# Shaping a minibinder against a Clavibacter p60 endopeptidase

Target, a probable endopeptidase p60 from Clavibacter sp. (possibly a single domain): MAFAKKQVLARKPYVWGDEGPNTFDCSGLVYAAYRSAGLGWPNWDRLNSSLYFSYTKHVPLSQLEPGDLLFYSYKGTVNTIHHISIYAGNGMMWEANSKDKGLLFSNIYSVKGLMPYGGRV

Starting minibinder, 69 residues in three helices: QPRFTLEELARGFMNDEPEDPNDPEEIAAAYRNAARYLRRQLGPGLSDAAIRAELARLLPQLRELRAEQ

This is the structural model for those sequences.
């Protein structure tokens, strides 16, 4: 979480397909944050939002803890997941949102399509 | 970890969407980064032709999903 906060406060740009050190997309920020903390799997590579859902333990939103991953979908299905963020606690998240909005600290309901389960690494 | 297919990796990558799936600069950047990403996952021998074919198939689907939002 400290890594993601640093990038948000530094106003790092969003670039689709990037995972740092200077630009990020949504899943790239998650990858970089967990790698910087020495967390995740030994061979945890840069994946995308839907594949991170497949790799994580699913937890109901009522049981989220800071650091858990949040997922957003176009159609409520795993194969339409298109966005991922890091839960910060208190209904807030760290995210690499879009080219226009950049990296943000935002409300978890500010992006459409929040999946009813988060992911714990 | 389970291995993923080219289709699964490419679809997940493309669904983590460009801001504008019709902007040639964003599409070009996405193709460059997708090639790097897919070769990391599937091996350096994955051909440019296979990568481009899969991404070209997925781009219209992404455009349709975005238009429905």
């Amino acid at each position: 979480m400290a890594f993601a906060k640093k990038q948000v406060l530094a106003r790092k740009p969003y670039v689709w397909g990037d995972e740092g050190p200077n630009t990020f997309d949504c899943s790239g920020l998650v990858y970089a944050a967990y790698r910087s903390a020495g967390l995740g799997w030994p061979n945890w590579d840069r994946l995308n939002s839907s594949l991170y859902f497949s790799y994580t333990k699913h937890v109901p939103l009522s049981q989220l803890e800071p650091g858990d991953l949040l997922f957003y979908s176009y159609k409520g299905t795993v194969n339409t997941i298109h966005h991922i963020s890091i839960y910060a606690g208190n209904g807030m998240m760290w995210e690499a949102n879009s080219k226009d909005k950049g990296l943000l600290f935002s409300n978890i309901y500010s992006v459409k399509g929040l999946m009813p389960y988060g992911g714990r690494v | 970890q389970p291995r993923f297919t080219l289709e699964e990796l490419a679809r997940g990558f493309m669904n983590d969407e460009p801001e504008d799936p019709n902007d040639p600069e964003e599409i070009a950047a996405a193709y460059r980064n997708a090639a790097r990403y897919l070769r990391r996952q599937l091996g350096p021998g994955l051909s440019d032709a296979a990568i481009r074919a899969e991404l070209a198939r997925l781009l219209p689907q992404l455009r349709e999903l975005r238009a429905e939002q």

The site on the target was built mostly from loops, including Y14 to E19, D45 to N48, Y74 and K75, and N79 to I81. Helices contributed C26, S27, S49, L51 and Y55, and strands supplied H82 and S98. All structures and effects described here were predicted, and none rests on a binding measurement.

Each variant was made from the best design so far, called the current lead, and compared with it. Substitutions always refer to the binder.

## The surroundings of target W16 and the binder's third helix

With A50E swapped in, the binder was predicted to be weaker. A50, in helix 3, had no lasting contact with the target, and the glutamate variant could not be placed reliably in the complex. The added charge or bulk may have disturbed the binder itself, but no contact explained the loss. Alanine was kept.

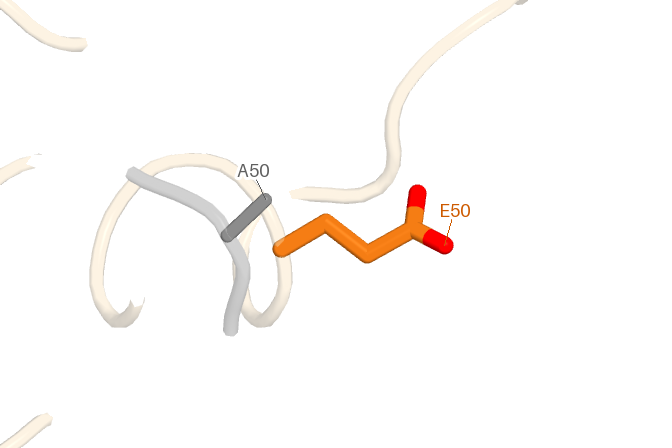
A50E laid onto the earlier design's pose, with no target residue near enough to draw; close-ups show the old side chain in gray, the new in orange and target residues in blue. Only one of the repeated predictions is pictured each time, with dashes for its possible hydrogen bonds; the description keeps to bonds found in a majority of the models.

For E17Q+A30V, the computed consequence for complex formation was a gain. In the binder's loop after helix 1, E17 had only grazed target Y14 and W16, whereas Q17 rested against W16. Valine at position 30, in helix 2, kept alanine's contact with the same tryptophan, and binder P18 gained target Y14 and S98. A neutral amide and a larger nonpolar group both plausibly suited the indole ring, though their contributions could not be separated. The pair became the current lead.

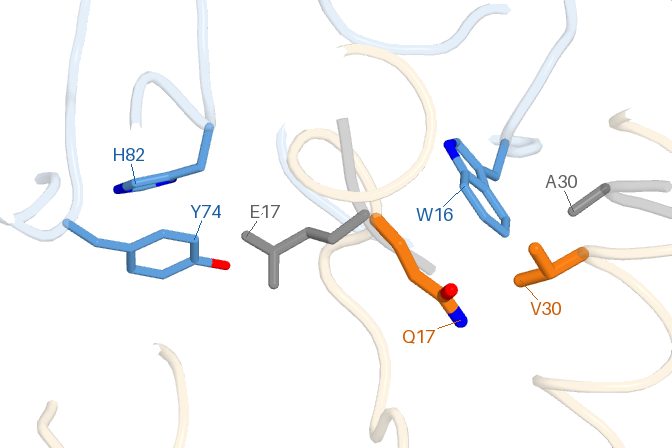
E17Q+A30V with target W16, Y74 and H82.

In terms of binding, N33A was predicted to make the binder far inferior to the current lead. N33, in helix 2, had formed a hydrogen bond to the backbone of target W16, which a methyl side chain cannot do, and the variant had no dependable binding geometry. This particular design may have relied on that bond to hold its position. N33 stayed.

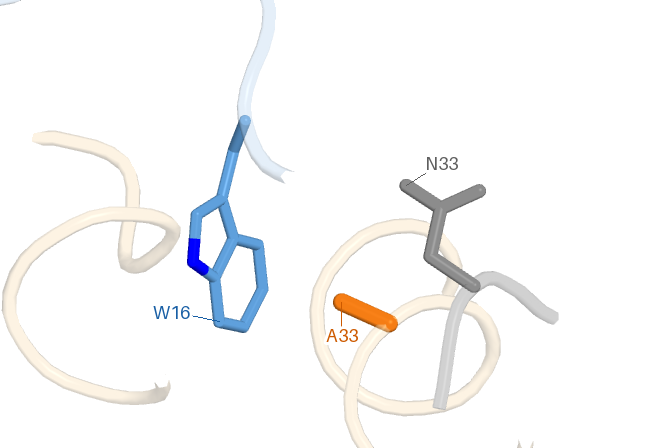
N33A laid onto the earlier design's pose, beside target W16.

A56D registered a large predicted gain in affinity. Neither residue at this helix 3 position made lasting contact with the target. Elsewhere, binder E8 gained a backbone hydrogen bond to target N48, and binder E19 settled against target K99. The effect was presumably indirect, and the contacts did not account for its size. D56 was carried forward.

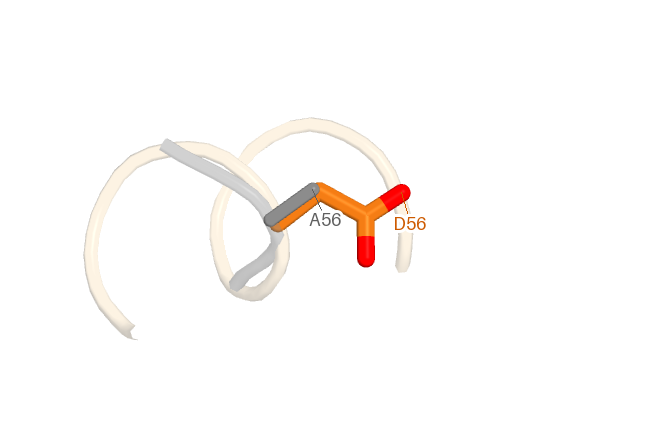
A56D, with no target residue close enough to be shown.

With V30I, modelled affinity decreased relative to the current lead. Isoleucine still lay against target W16, but the bond from binder E8 to target N48 disappeared, as did the salt bridge from binder R36 to target E19. The extra carbon may have nudged the binder out of register in this setting. Valine was retained.

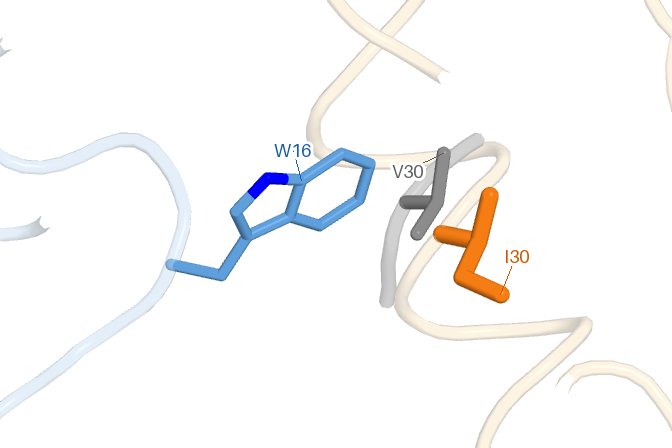
V30I next to target W16.

Introducing N15T+Q17G gave a much weaker binder in the predictions. N15, in helix 1, had hydrogen-bonded to the backbone of target N79 and leaned on H82. Threonine touched Y74, T80 and H82 but lacked that bond. G17 hardly reached target W16, and neighboring P18 lost its contacts with Y14 and S98. Either the missing bond or a more flexible loop could have been responsible, and both substitutions were discarded.

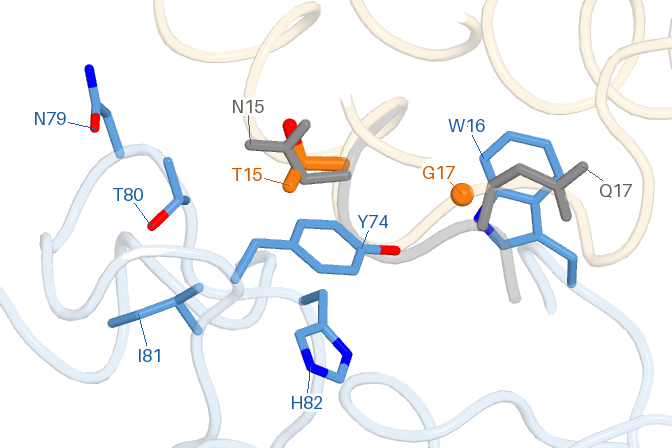
N15T+Q17G with target W16, Y74, N79, T80, I81 and H82.

The predicted effect of E19F on complex formation was favorable. Binder E19, in the loop, had lain against target K99 and bonded to its backbone, whereas F19 turned to W16. Binder F13 and P18 left that tryptophan, while Q17 gained hydrogen bonds to target Y14 and D25. Aromatic contact and a rearranged loop apparently outweighed the losses at K99, which included a salt bridge from binder E26. F19 joined the lead.

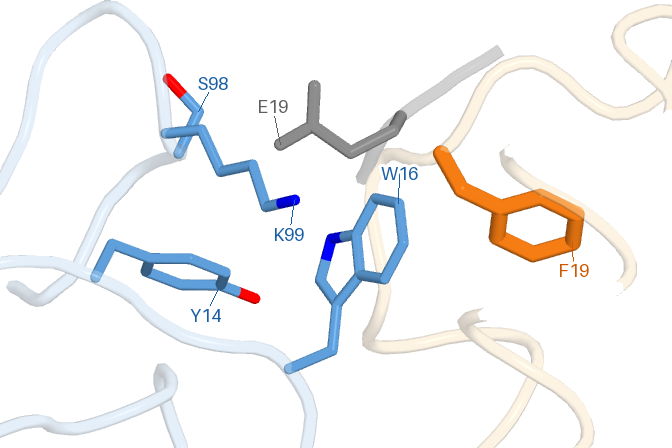
E19F with target Y14, W16, S98 and K99.

## Helix 2 and its neighbors along target W16 to N48

Q41H was expected to make the binder superior to the current lead. Both side chains at this helix 2 position hydrogen-bonded to the backbone of target R46. The difference appeared next door, where binder R40 went from merely bringing its positive charge near R46 to lying against it. The more rigid imidazole may have favored this arrangement while preserving the bond. H41 was adopted.

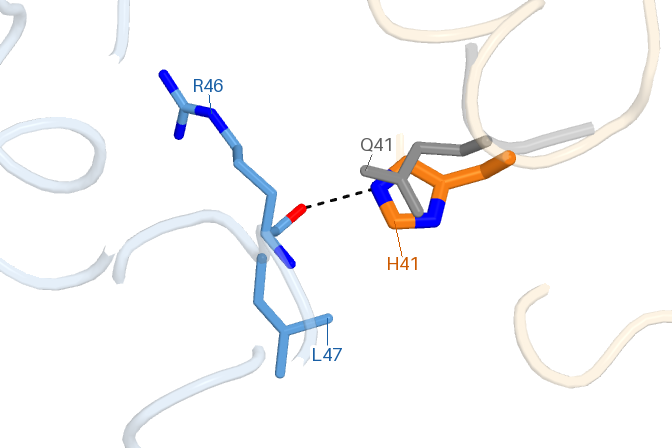
Q41H beside target R46 and L47.

N33A+L38I showed a predicted affinity gain. A33 gave up the hydrogen bond to the backbone of target W16 but stayed in contact with that residue. Position 38, also in helix 2, had no persistent target contact before or after, although adjacent Y37 gained packing against target N48.

The pair became the current lead, even though N33A alone had fared so badly earlier. I38 may have compensated, or the intervening substitutions, such as F19 against W16, may have made the bond dispensable. No variant distinguished these explanations.

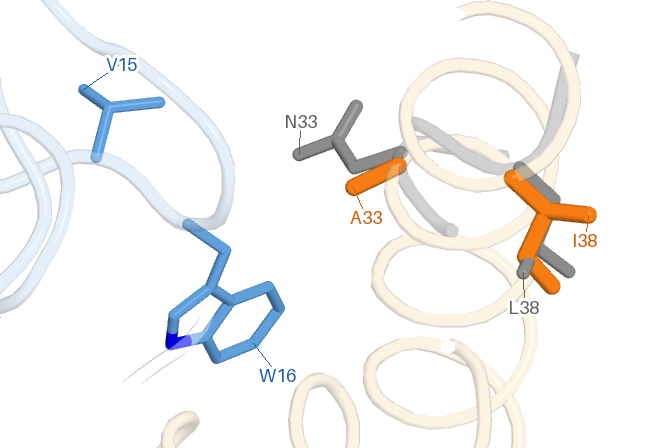
N33A+L38I with target V15 and W16.

With F13L+H41I, computed affinity fell far below that of the current lead. F13, in helix 1, had covered target G17, while leucine only brushed D25 and N48. Isoleucine at position 41 had no polar group for the backbone of target R46, and binder Y37 lost its packing against N48. A flat ring fits well over glycine's exposed backbone, so either substitution could have been costly. Neither was kept.

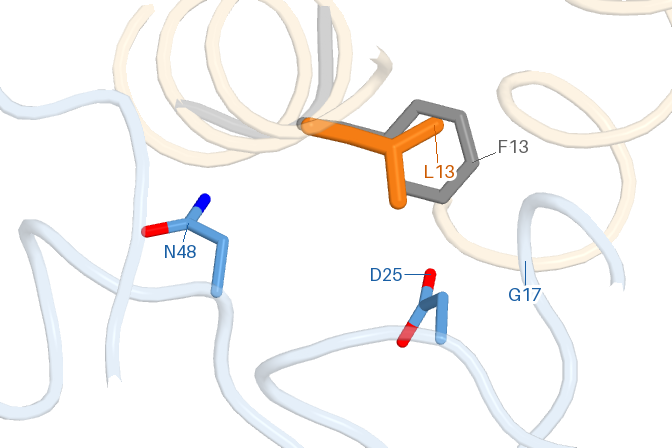
F13L with target G17, D25 and N48.

Swapping in Y37V+L62F left the binder weaker in the model. From helix 2, Y37 had stretched across target R46, L47 and N48, hydrogen-bonding to both the backbone and side chain of N48. The short, nonpolar valine touched only G17. Position 62, in helix 3, scarcely reached target Y74 with either side chain, though binder R66 lost its hydrogen bond to Y74. Removal of the tyrosine was the likelier cause, but was not tested alone. The lead was unchanged.

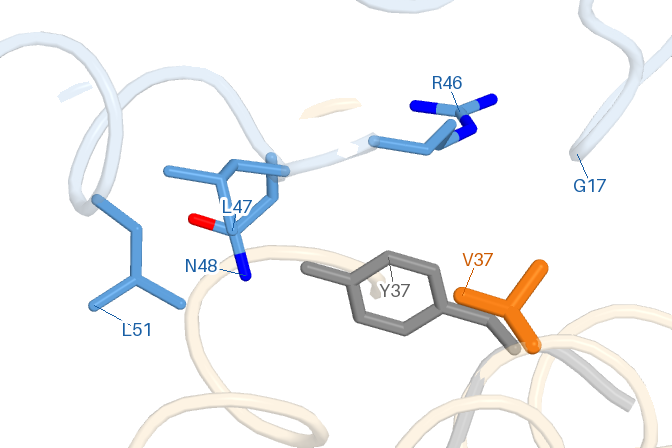
Y37V with target G17, R46, L47, N48 and L51.

A33Q made essentially no predicted difference to complex formation. Glutamine kept alanine's contact with target W16, restored a hydrogen bond to its backbone and added one to D18. New hydrogen bonds must repay the cost of shedding water and immobilizing a long side chain, and these may simply have broken even. A33 remained.

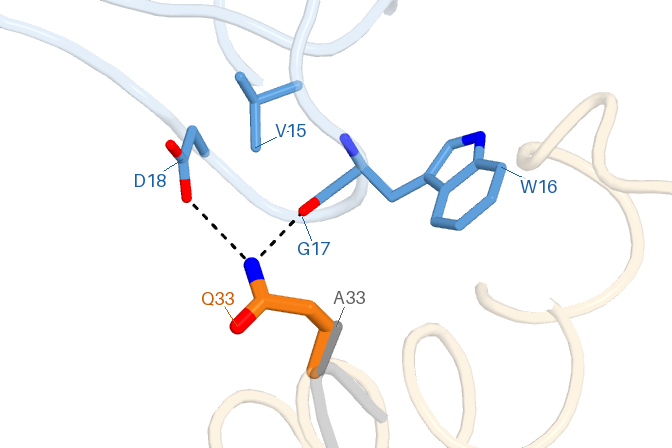
A33Q with target V15, W16, G17 and D18.

## The binder's N-terminal segment and the outer contacts

In predicted binding, D16H+E68V was far inferior to the current lead. D16, in helix 1, had nestled against target C26 and S49, hydrogen-bonding to the serine's backbone and side chain. The bulkier histidine kept C26 but shifted to I81 and H82, bonding to the I81 backbone. In helix 3, V68 could not maintain glutamate's salt bridge with target K75. Binder L9 also lost its backbone bond to target N48. With polar anchors removed at separate places, the loss could not be assigned to one substitution, and both were dropped.

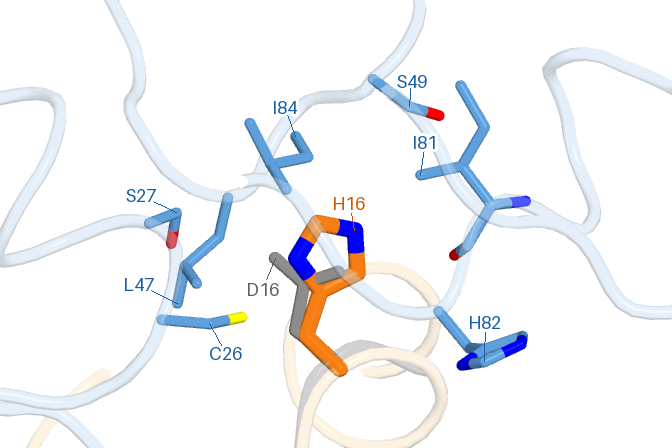
D16H with target C26, S27, L47, S49, I81, H82 and I84.

E8Q appeared neutral for predicted affinity. At this helix 1 position, both residues lay against target L51 and made a backbone hydrogen bond to N48. Neither interaction requires a negative charge, which probably explains the tolerance. E8 was kept.

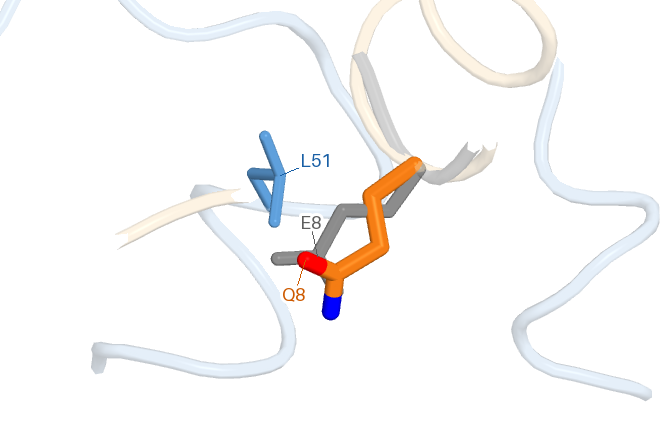
E8Q beside target L51.

With F4P+V30I, modelled affinity roughly matched that of the current lead. F4, in the N-terminal loop, had spanned target L47, L51 and Y55. Proline reached only L51, but binder Q1 and P2 took up contacts with Y55, while R3 lost its salt bridge to target D45. I30 stayed against target W16. The rearranged terminus may have offset the missing ring, and the earlier cost of V30I was either absent or masked here. The pair was not adopted.

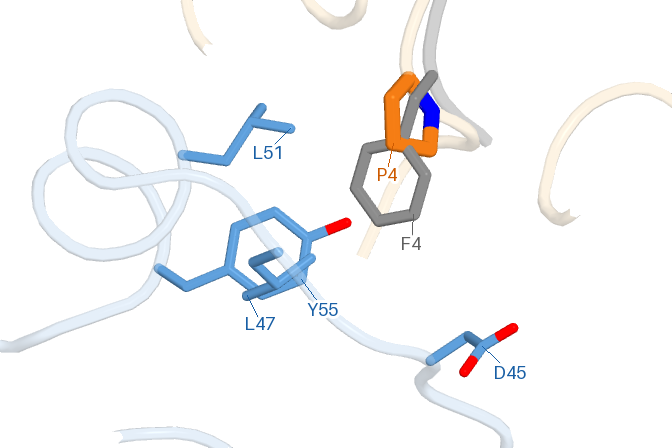
F4P with target D45, L47, L51 and Y55.

Putting in N15G+H41Q produced a weaker binder by prediction. G15 lost the hydrogen bond to the backbone of target N79 and only skimmed I81 and H82. Q41 preserved the bond to the backbone of target R46, but binder R40 no longer lay against that arginine, reversing the change seen with Q41H. Binder Y37 also lost packing against target L47 and N48. Both substitutions plausibly contributed, and neither was retained.

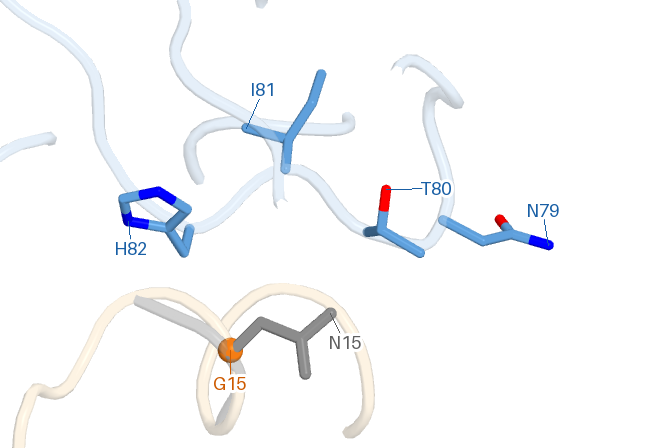
N15G with target N79, T80, I81 and H82.

## The assembled interface

The best design overall carried E17Q, E19F, A30V, N33A, L38I, Q41H and A56D. It was predicted to bind far better than the starting design, with a confidently modelled interface.

Final sequence: QPRFTLEELARGFMNDQPFDPNDPEEIAAVYRAAARYIRRHLGPGLSDAAIRAELDRLLPQLRELRAEQ

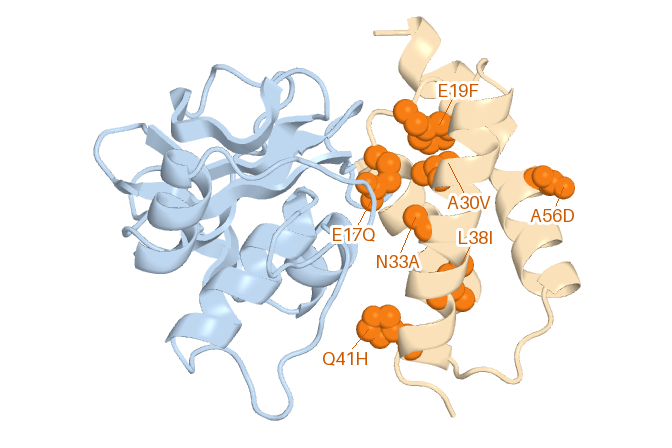
The whole final complex, with the target in pale blue, the binder in pale orange and side chains that differ from the start as orange spheres.

The predictions favored surrounding target W16 with largely uncharged side chains: an amide at binder position 17, an aromatic ring at 19 and valine at 30, where isoleucine offered no advantage. Position 33 depended on context, with alanine and glutamine about equal once I38 and the other substitutions were present. Away from the target, the predictions preferred aspartate at 56 and disfavored glutamate at 50, for reasons the contacts did not reveal.

Around this center, the favored designs placed short polar side chains against exposed target backbone: binder N15 at N79, D16 at S49 and H41 at R46. They also kept F13 over target G17, Y37 along R46 to N48, and E68 opposite K75. Apart from position 41, the evidence for these came only from paired substitutions. Binder position 8 tolerated loss of its charge, and position 4 tolerated proline alongside V30I. On this evidence, a design should avoid glycine at 15 or 17, smaller aliphatic replacements for the rings at 13 and 37, a bulky residue at 16, and nonpolar side chains at 41 and 68.